User: The target is a copper-binding protein from Betaproteobacteria.

Target sequence: MKSLLSALAAASLVLAFPAHSAEELSEGTVRKIDAPAQRVMVQHGPIKNLGMGPMTMMFKAKDAAMLKTIKEGDKVRFRVEDIGGEYTITRIEAAK

Starting nanobody, numbered sequentially: EVQLVESGGGLVQAGGSLRLSCVASGIKLSRRPVAWYRQPPGNERDWVATIFEDFTSYADSVKGRFTVSRDNAKNTLYLQMNSLEPEDTATYYCWDARSQIWGQGTLVTVSS

The predicted pose of the binder on its target:
Amino acid sequence: MKSLLSALAAASLVLAFPAHSAEELSEGTVRKIDAPAQRVMVQHGPIKNLGMGPMTMMFKAKDAAMLKTIKEGDKVRFRVEDIGGEYTITRIEAAK
Amino acid sequence: EVQLVESGGGLVQAGGSLRLSCVASGIKLSRRPVAWYRQPPGNERDWVATIFEDFTSYADSVKGRFTVSRDNAKNTLYLQMNSLEPEDTATYYCWDARSQIWGQGTLVTVSS
Repeated sequence: MKSLLSALAAASLVLAFPAHSAEELSEGTVRKIDAPAQRVMVQHGPIKNLGMGPMTMMFKAKDAAMLKTIKEGDKVRFRVEDIGGEYTITRIEAAK
Repeated sequence: EVQLVESGGGLVQAGGSLRLSCVASGIKLSRRPVAWYRQPPGNERDWVATIFEDFTSYADSVKGRFTVSRDNAKNTLYLQMNSLEPEDTATYYCWDARSQIWGQGTLVTVSS
């Protein structure tokens, strides 16, 4: 007997939403790193989770170790959140 | 209620200067990233300048000609535009990152 039920299971996985792309990353280029202040200047494109348009801005890094993973001129993907009124990078990684 | 009201636009000859103002109510501009954007006729809105605390930044196309500043006592953002070019013709908007509120815009027309 031919089973036709297995084809329907694959379709349901396509409709499962990831957690609203909570891991959605913004893109930018590192312009300056201020390690003593735990800040980084990023020339970035749109930041959708904050409704922020493209600009160059200074962000706080959530922890100092993040700044050791990047260099000025690096293209990066990053996540920024409004934490207590301070725009804070919570995730950052090299684009390449 | 948060409001941003731009003013100071107008018609100006190339090489001239204008100063735009953005008066805020319902928020304190001193505590948030605020920016100028512009939308040329028939084009997308482009970033121009940002100010946040003592940090300022500019788009390459305006660097050296435009200066963003803030008067915290008047809760007002300024854009000083010098050496204006016809390509600077646009509606200029101020924008507040936290509330995500735009002003209504002020039109700048630069004639050749």

Model: All structures and binding outcomes here are predicted from modelled interfaces, not measured.

User: What does Ser57Asn do in the binder's CDR2?

Model: The mutant ranks worse than the starting baseline. Ser57 lies against target Thr56 and hydrogen-bonds to its backbone. Asparagine gives no reliable pose, perhaps because its larger amide cannot fit that close arrangement.

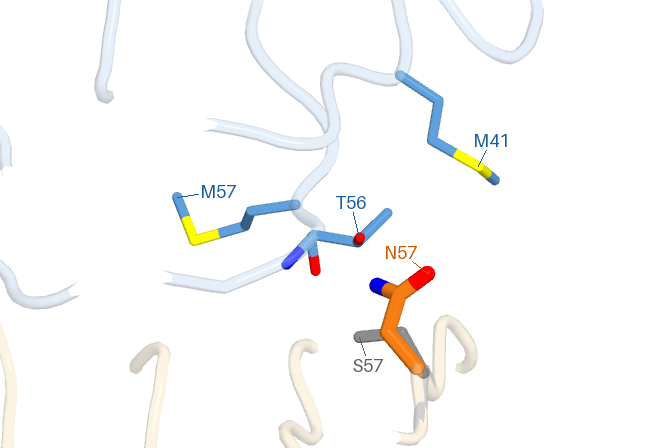
Ser57Asn overlaid on the earlier pose near Met41, Thr56 and Met57, with the old side chain gray, the new orange and target residues blue. Each close-up shows one of several predicted models, with close polar atoms joined by dashes; the description keeps to bonds found in a majority of the models.

User: And Gln100Lys, in CDR3?

Model: Computed binding holds steady. A hydrogen bond to target Leu50's backbone gives way to contact with Gly51, while binder Arg98 stops resting against target Gly85. The baseline stays.

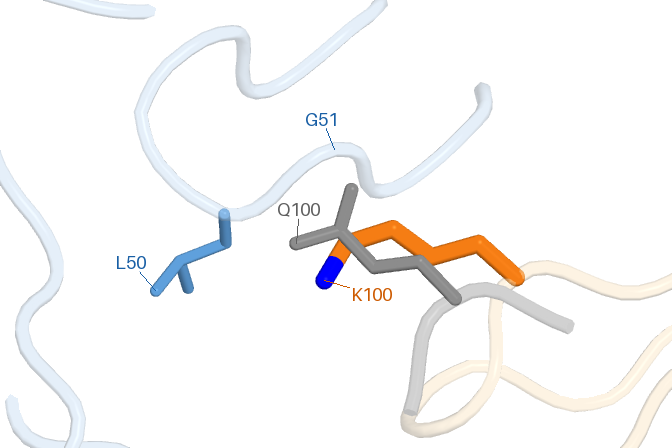
Gln100Lys beside target Leu50 and Gly51.

User: What about Arg98Thr, in the same loop?

Model: It ranks about level. Arg98 forms a salt bridge with target Asp82 and a hydrogen bond to Gly85's backbone, whereas threonine makes no lasting contact. Binder Glu53 also loses its bridge to target Arg39, so these links appear dispensable here.

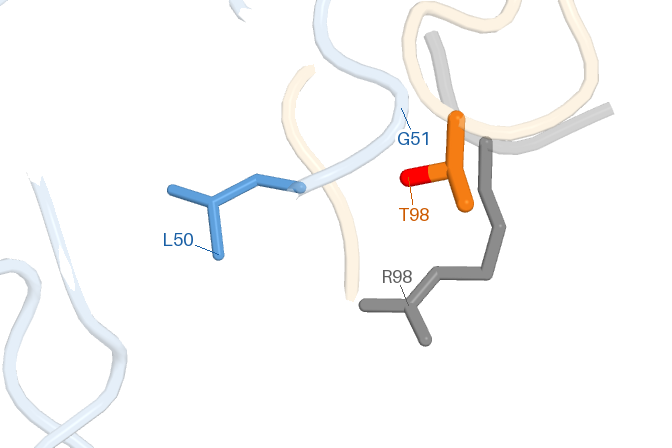
Arg98Thr with target Leu50 and Gly51, the old binder overlaid on the new pose.

User: How does Thr50Arg fare in CDR2?

Model: The modelled interface deteriorates sharply. Thr50 sits against target Met55, and arginine leaves the pose uncertain. A long, charged side chain probably suits that nonpolar neighbour poorly.

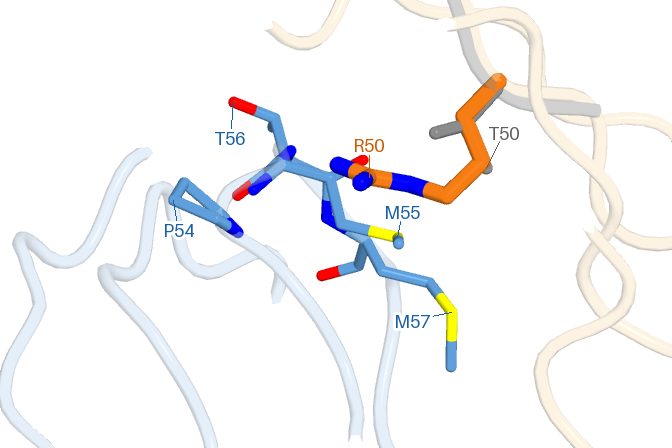
Thr50Arg overlaid on the earlier pose near target Pro54, Met55, Thr56 and Met57.

User: What happens with Gln100Ala?

Model: Its rank is essentially unchanged. Alanine gives up the hydrogen bond to target Leu50 and only grazes Gly51, while binder Arg98 loses its hold on target Gly85. Gln100 seems to contribute little in this pose.

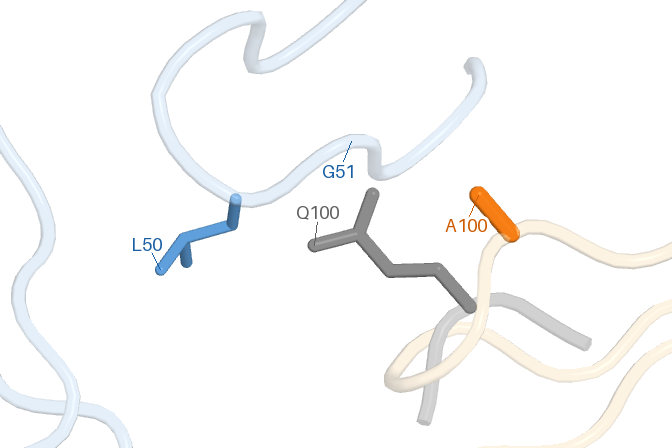
Gln100Ala beside target Leu50 and Gly51.

User: And Phe52Ile, in CDR2?

Model: It is predicted to bind worse, with no dependable pose. Phe52 only brushes target Met57 and Met58, so direct contacts hardly explain the drop. The ring might help shape the loop.

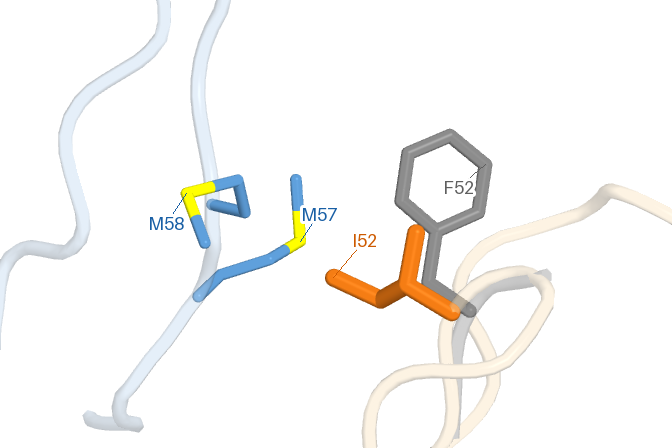
Phe52Ile overlaid on the earlier pose near target Met57 and Met58.

User: What does Thr50Asp do?

Model: Computed binding goes down steeply. Threonine's contact with target Met55 gives way to an unresolved pose. Since aspartate is short, the problem it shares with arginine may be burying a charge.

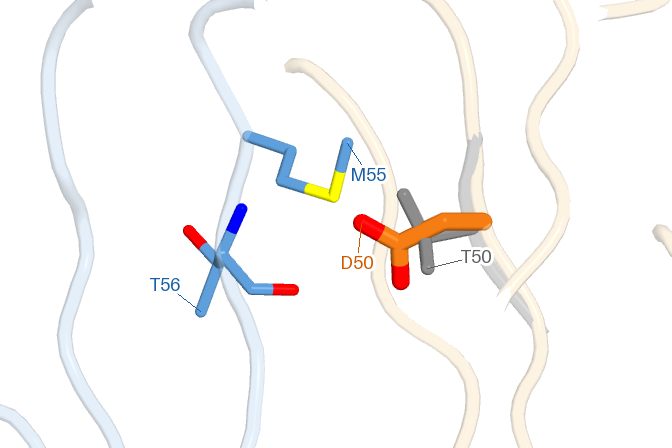
Thr50Asp overlaid on the earlier pose near target Met55 and Thr56.

User: How about Pro33Lys, in CDR1?

Model: This mutant ranks far worse. Pro33 nestles against target Met57 and Tyr87, whereas lysine yields no trustworthy placement. Its charge is plausibly unwelcome on that largely hydrophobic patch.

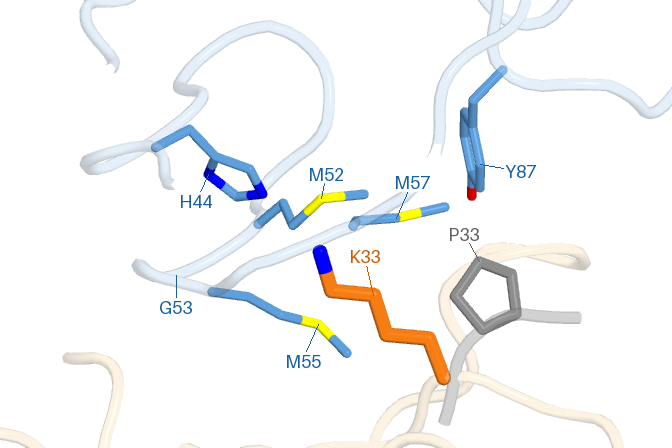
Pro33Lys near target Met52, Met55, Met57 and Tyr87.

User: And Arg98Gly?

Model: The modelled interface improves, making this the new baseline. Arginine's links to target Asp82 and Gly85 vanish, as does the bridge from binder Glu53 to target Arg39. Glycine makes no persistent contact, but binder Arg32 now pairs with Asp82. Threonine brought no such gain, so glycine's small size or flexibility may permit the rearrangement.

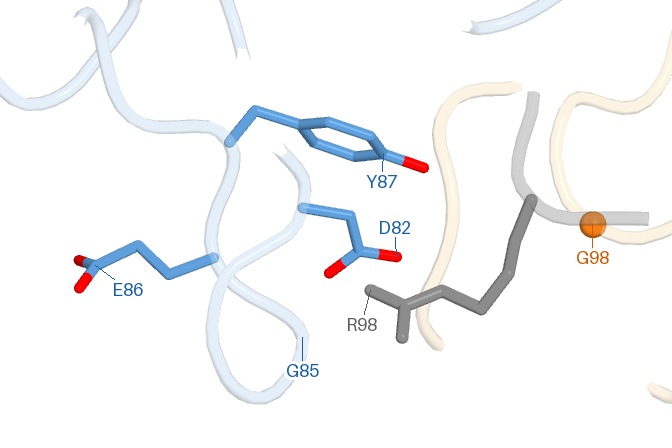
Arg98Gly near target Asp82, Gly85, Glu86 and Tyr87.

User: What does Pro33Gln do on that baseline?

Model: Computed binding goes up, and the replacement is kept. Where proline touched target Met57 and Tyr87, glutamine lies along Met57 and Met58 and hydrogen-bonds to Met58's backbone, which proline cannot do.

The pose shifts too. Binder Thr50 gains a hydrogen bond to target Thr56's backbone, and binder Phe52 settles against target Arg39 and Met58. The Arg32 bridge is lost, along with contacts from binder Tyr37 and Trp47 to target Pro54. The gain may reflect this whole reseating.

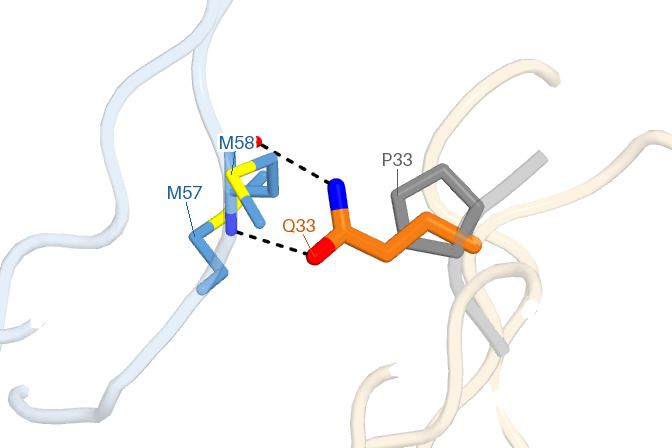
Pro33Gln with target Met57 and Met58, the old binder overlaid on the new pose.

User: What about Gln100Lys in this setting?

Model: It ranks better and joins the baseline. Gln100 now touches and hydrogen-bonds to target Tyr87. Lysine still leans on that ring, but forms a salt bridge with Asp82 and a hydrogen bond to Gly85's backbone. These apparently outweigh binder Ala97 losing target Tyr87 and binder Glu53 approaching the like-charged target Asp34. The same replacement was neutral earlier, so the shifted pose probably brings its acidic partner within reach.

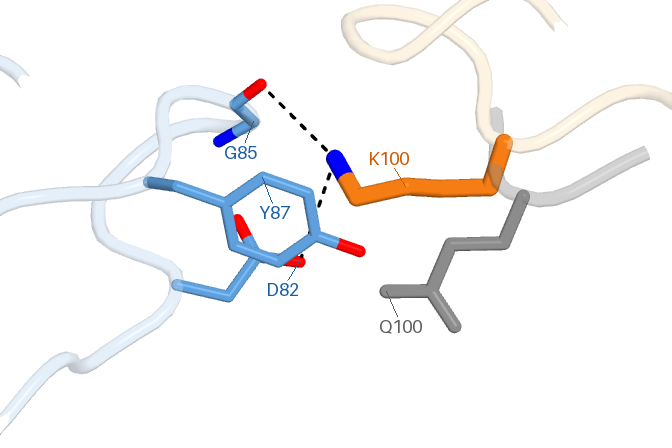
Gln100Lys with target Asp82, Gly85 and Tyr87.

User: And Ser57Leu?

Model: The mutant is predicted to bind much worse. Leucine touches target Met41 and Thr56 but cannot supply serine's hydrogen bond to the Thr56 backbone. Together with the asparagine result, this suggests a need for a small hydroxyl-bearing side chain.

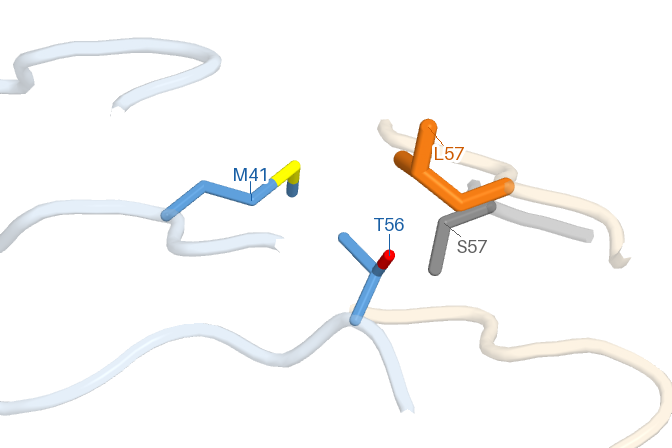
Ser57Leu beside target Met41 and Thr56.

User: How does Ala97Glu fare in CDR3?

Model: There is no real change, so alanine stays. It only skims target Met57, Gly85 and Tyr87, while glutamate presses against Met57 and Tyr87 and hydrogen-bonds to Tyr87's backbone. The cost of stripping water from a carboxylate may cancel those gains.

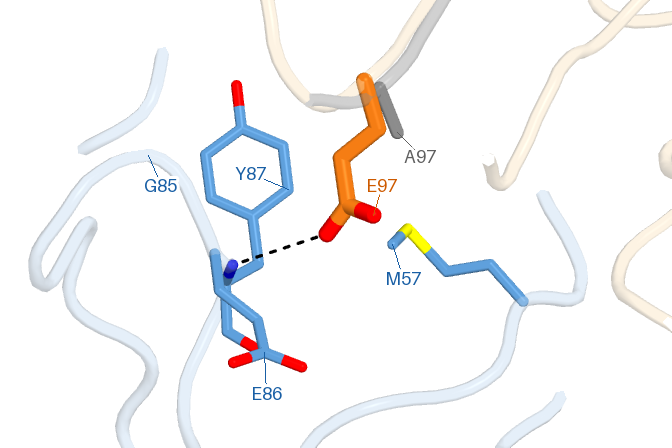
Ala97Glu near target Met57, Gly85, Glu86 and Tyr87.

User: What happens with Gln33Met?

Model: The modelled interface deteriorates badly, and no convincing pose emerges. Methionine is similar in length but lacks the amide that bonds to target Met58's backbone. Hydrophobic contact with Met57 and Met58 seems no substitute.

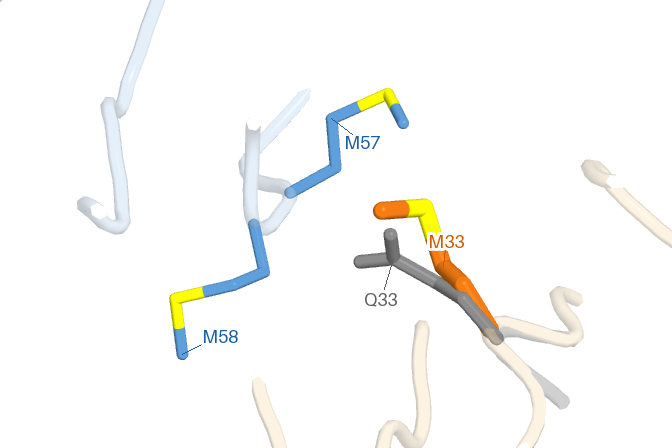
Gln33Met overlaid on the earlier pose near target Met57 and Met58.

User: And Trp95Arg, in CDR3?

Model: It ranks far below the baseline. Trp95 rests against target Tyr87, while arginine finds no stable partner. Binder Lys100 also loses target Gly85 and Tyr87, suggesting that the tryptophan helps position the loop. Binder Glu53 moves away from target Asp34, but that does not compensate.

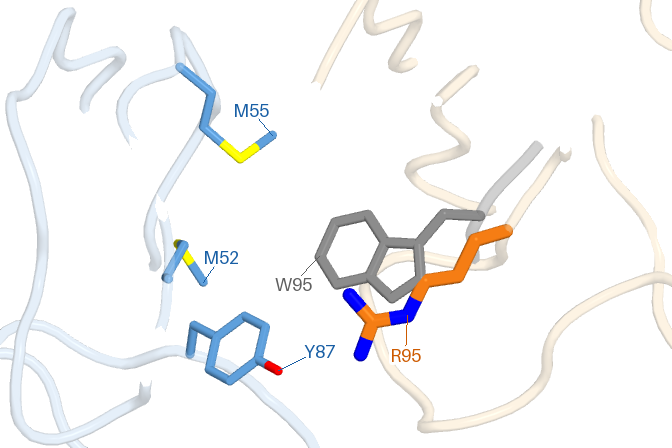
Trp95Arg near target Met52, Met55 and Tyr87.

User: What does Phe52Trp do?

Model: Computed binding goes down. Both rings contact target Arg39 and Met58, so the contacts leave this unexplained. With isoleucine also faring worse, phenylalanine's particular shape may matter.

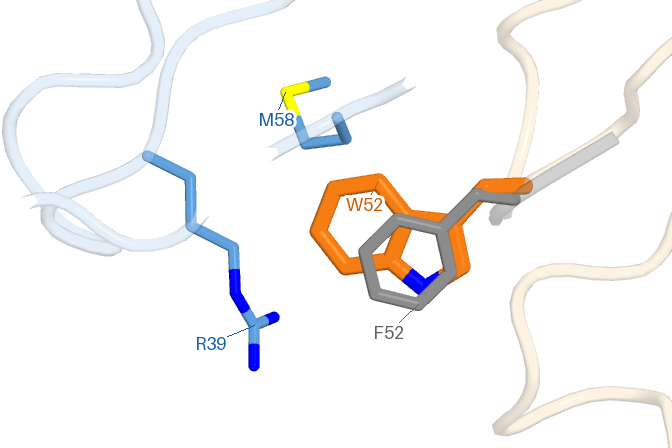
Phe52Trp beside target Arg39 and Met58.

User: How about Glu53Trp, in CDR2?

Model: It ranks much the same, and the baseline stands. Glu53 by now pairs with target Arg39 again but sits near Asp34, while tryptophan holds no consistent contact. Losing an attraction and a repulsion together may balance out.

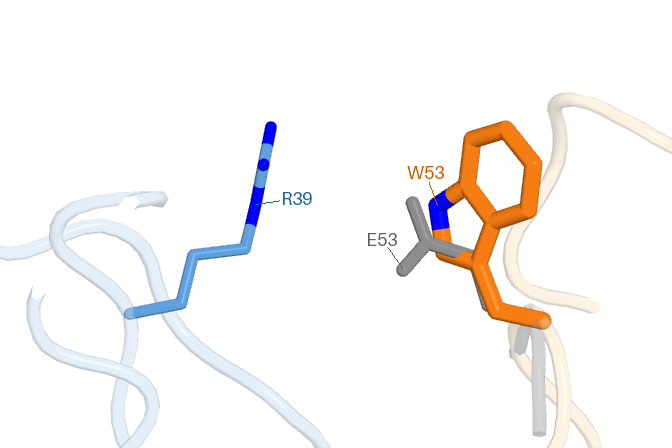
Glu53Trp near target Arg39.

User: Which design is best overall?

Model: The one carrying Pro33Gln, Arg98Gly and Gln100Lys. It ranks far better than the start, and its interface is predicted with confidence.

Final sequence: EVQLVESGGGLVQAGGSLRLSCVASGIKLSRRQVAWYRQPPGNERDWVATIFEDFTSYADSVKGRFTVSRDNAKNTLYLQMNSLEPEDTATYYCWDAGSKIWGQGTLVTVSS

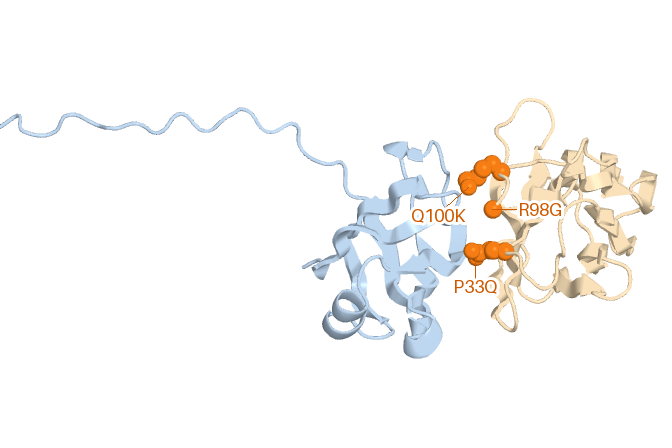
The final complex, with the target pale blue, the binder pale orange and the side chains that differ from the start as orange spheres.

User: What does this target want from a binder?

Model: The predictions favor neutral polar side chains that hydrogen-bond to the backbone of the target's methionine-rich strand: binder Gln33 to Met58, and binder Thr50 and Ser57 to Thr56. Aromatics surround them, with binder Phe52 against target Arg39 and Met58, and Trp95 against Tyr87. Binder Trp47 and Phe55, neither varied here, cover target Met55, Thr56, Lys32, Met41 and Met58. In this pose, a lysine at binder position 100 suits target Asp82, and glycine is favored at 98, while 53 and 97 tolerate the replacements tried.

The predictions argue against charge at binder position 50, lysine or methionine at 33, bulkier residues at 57, and replacing Phe52 or Trp95.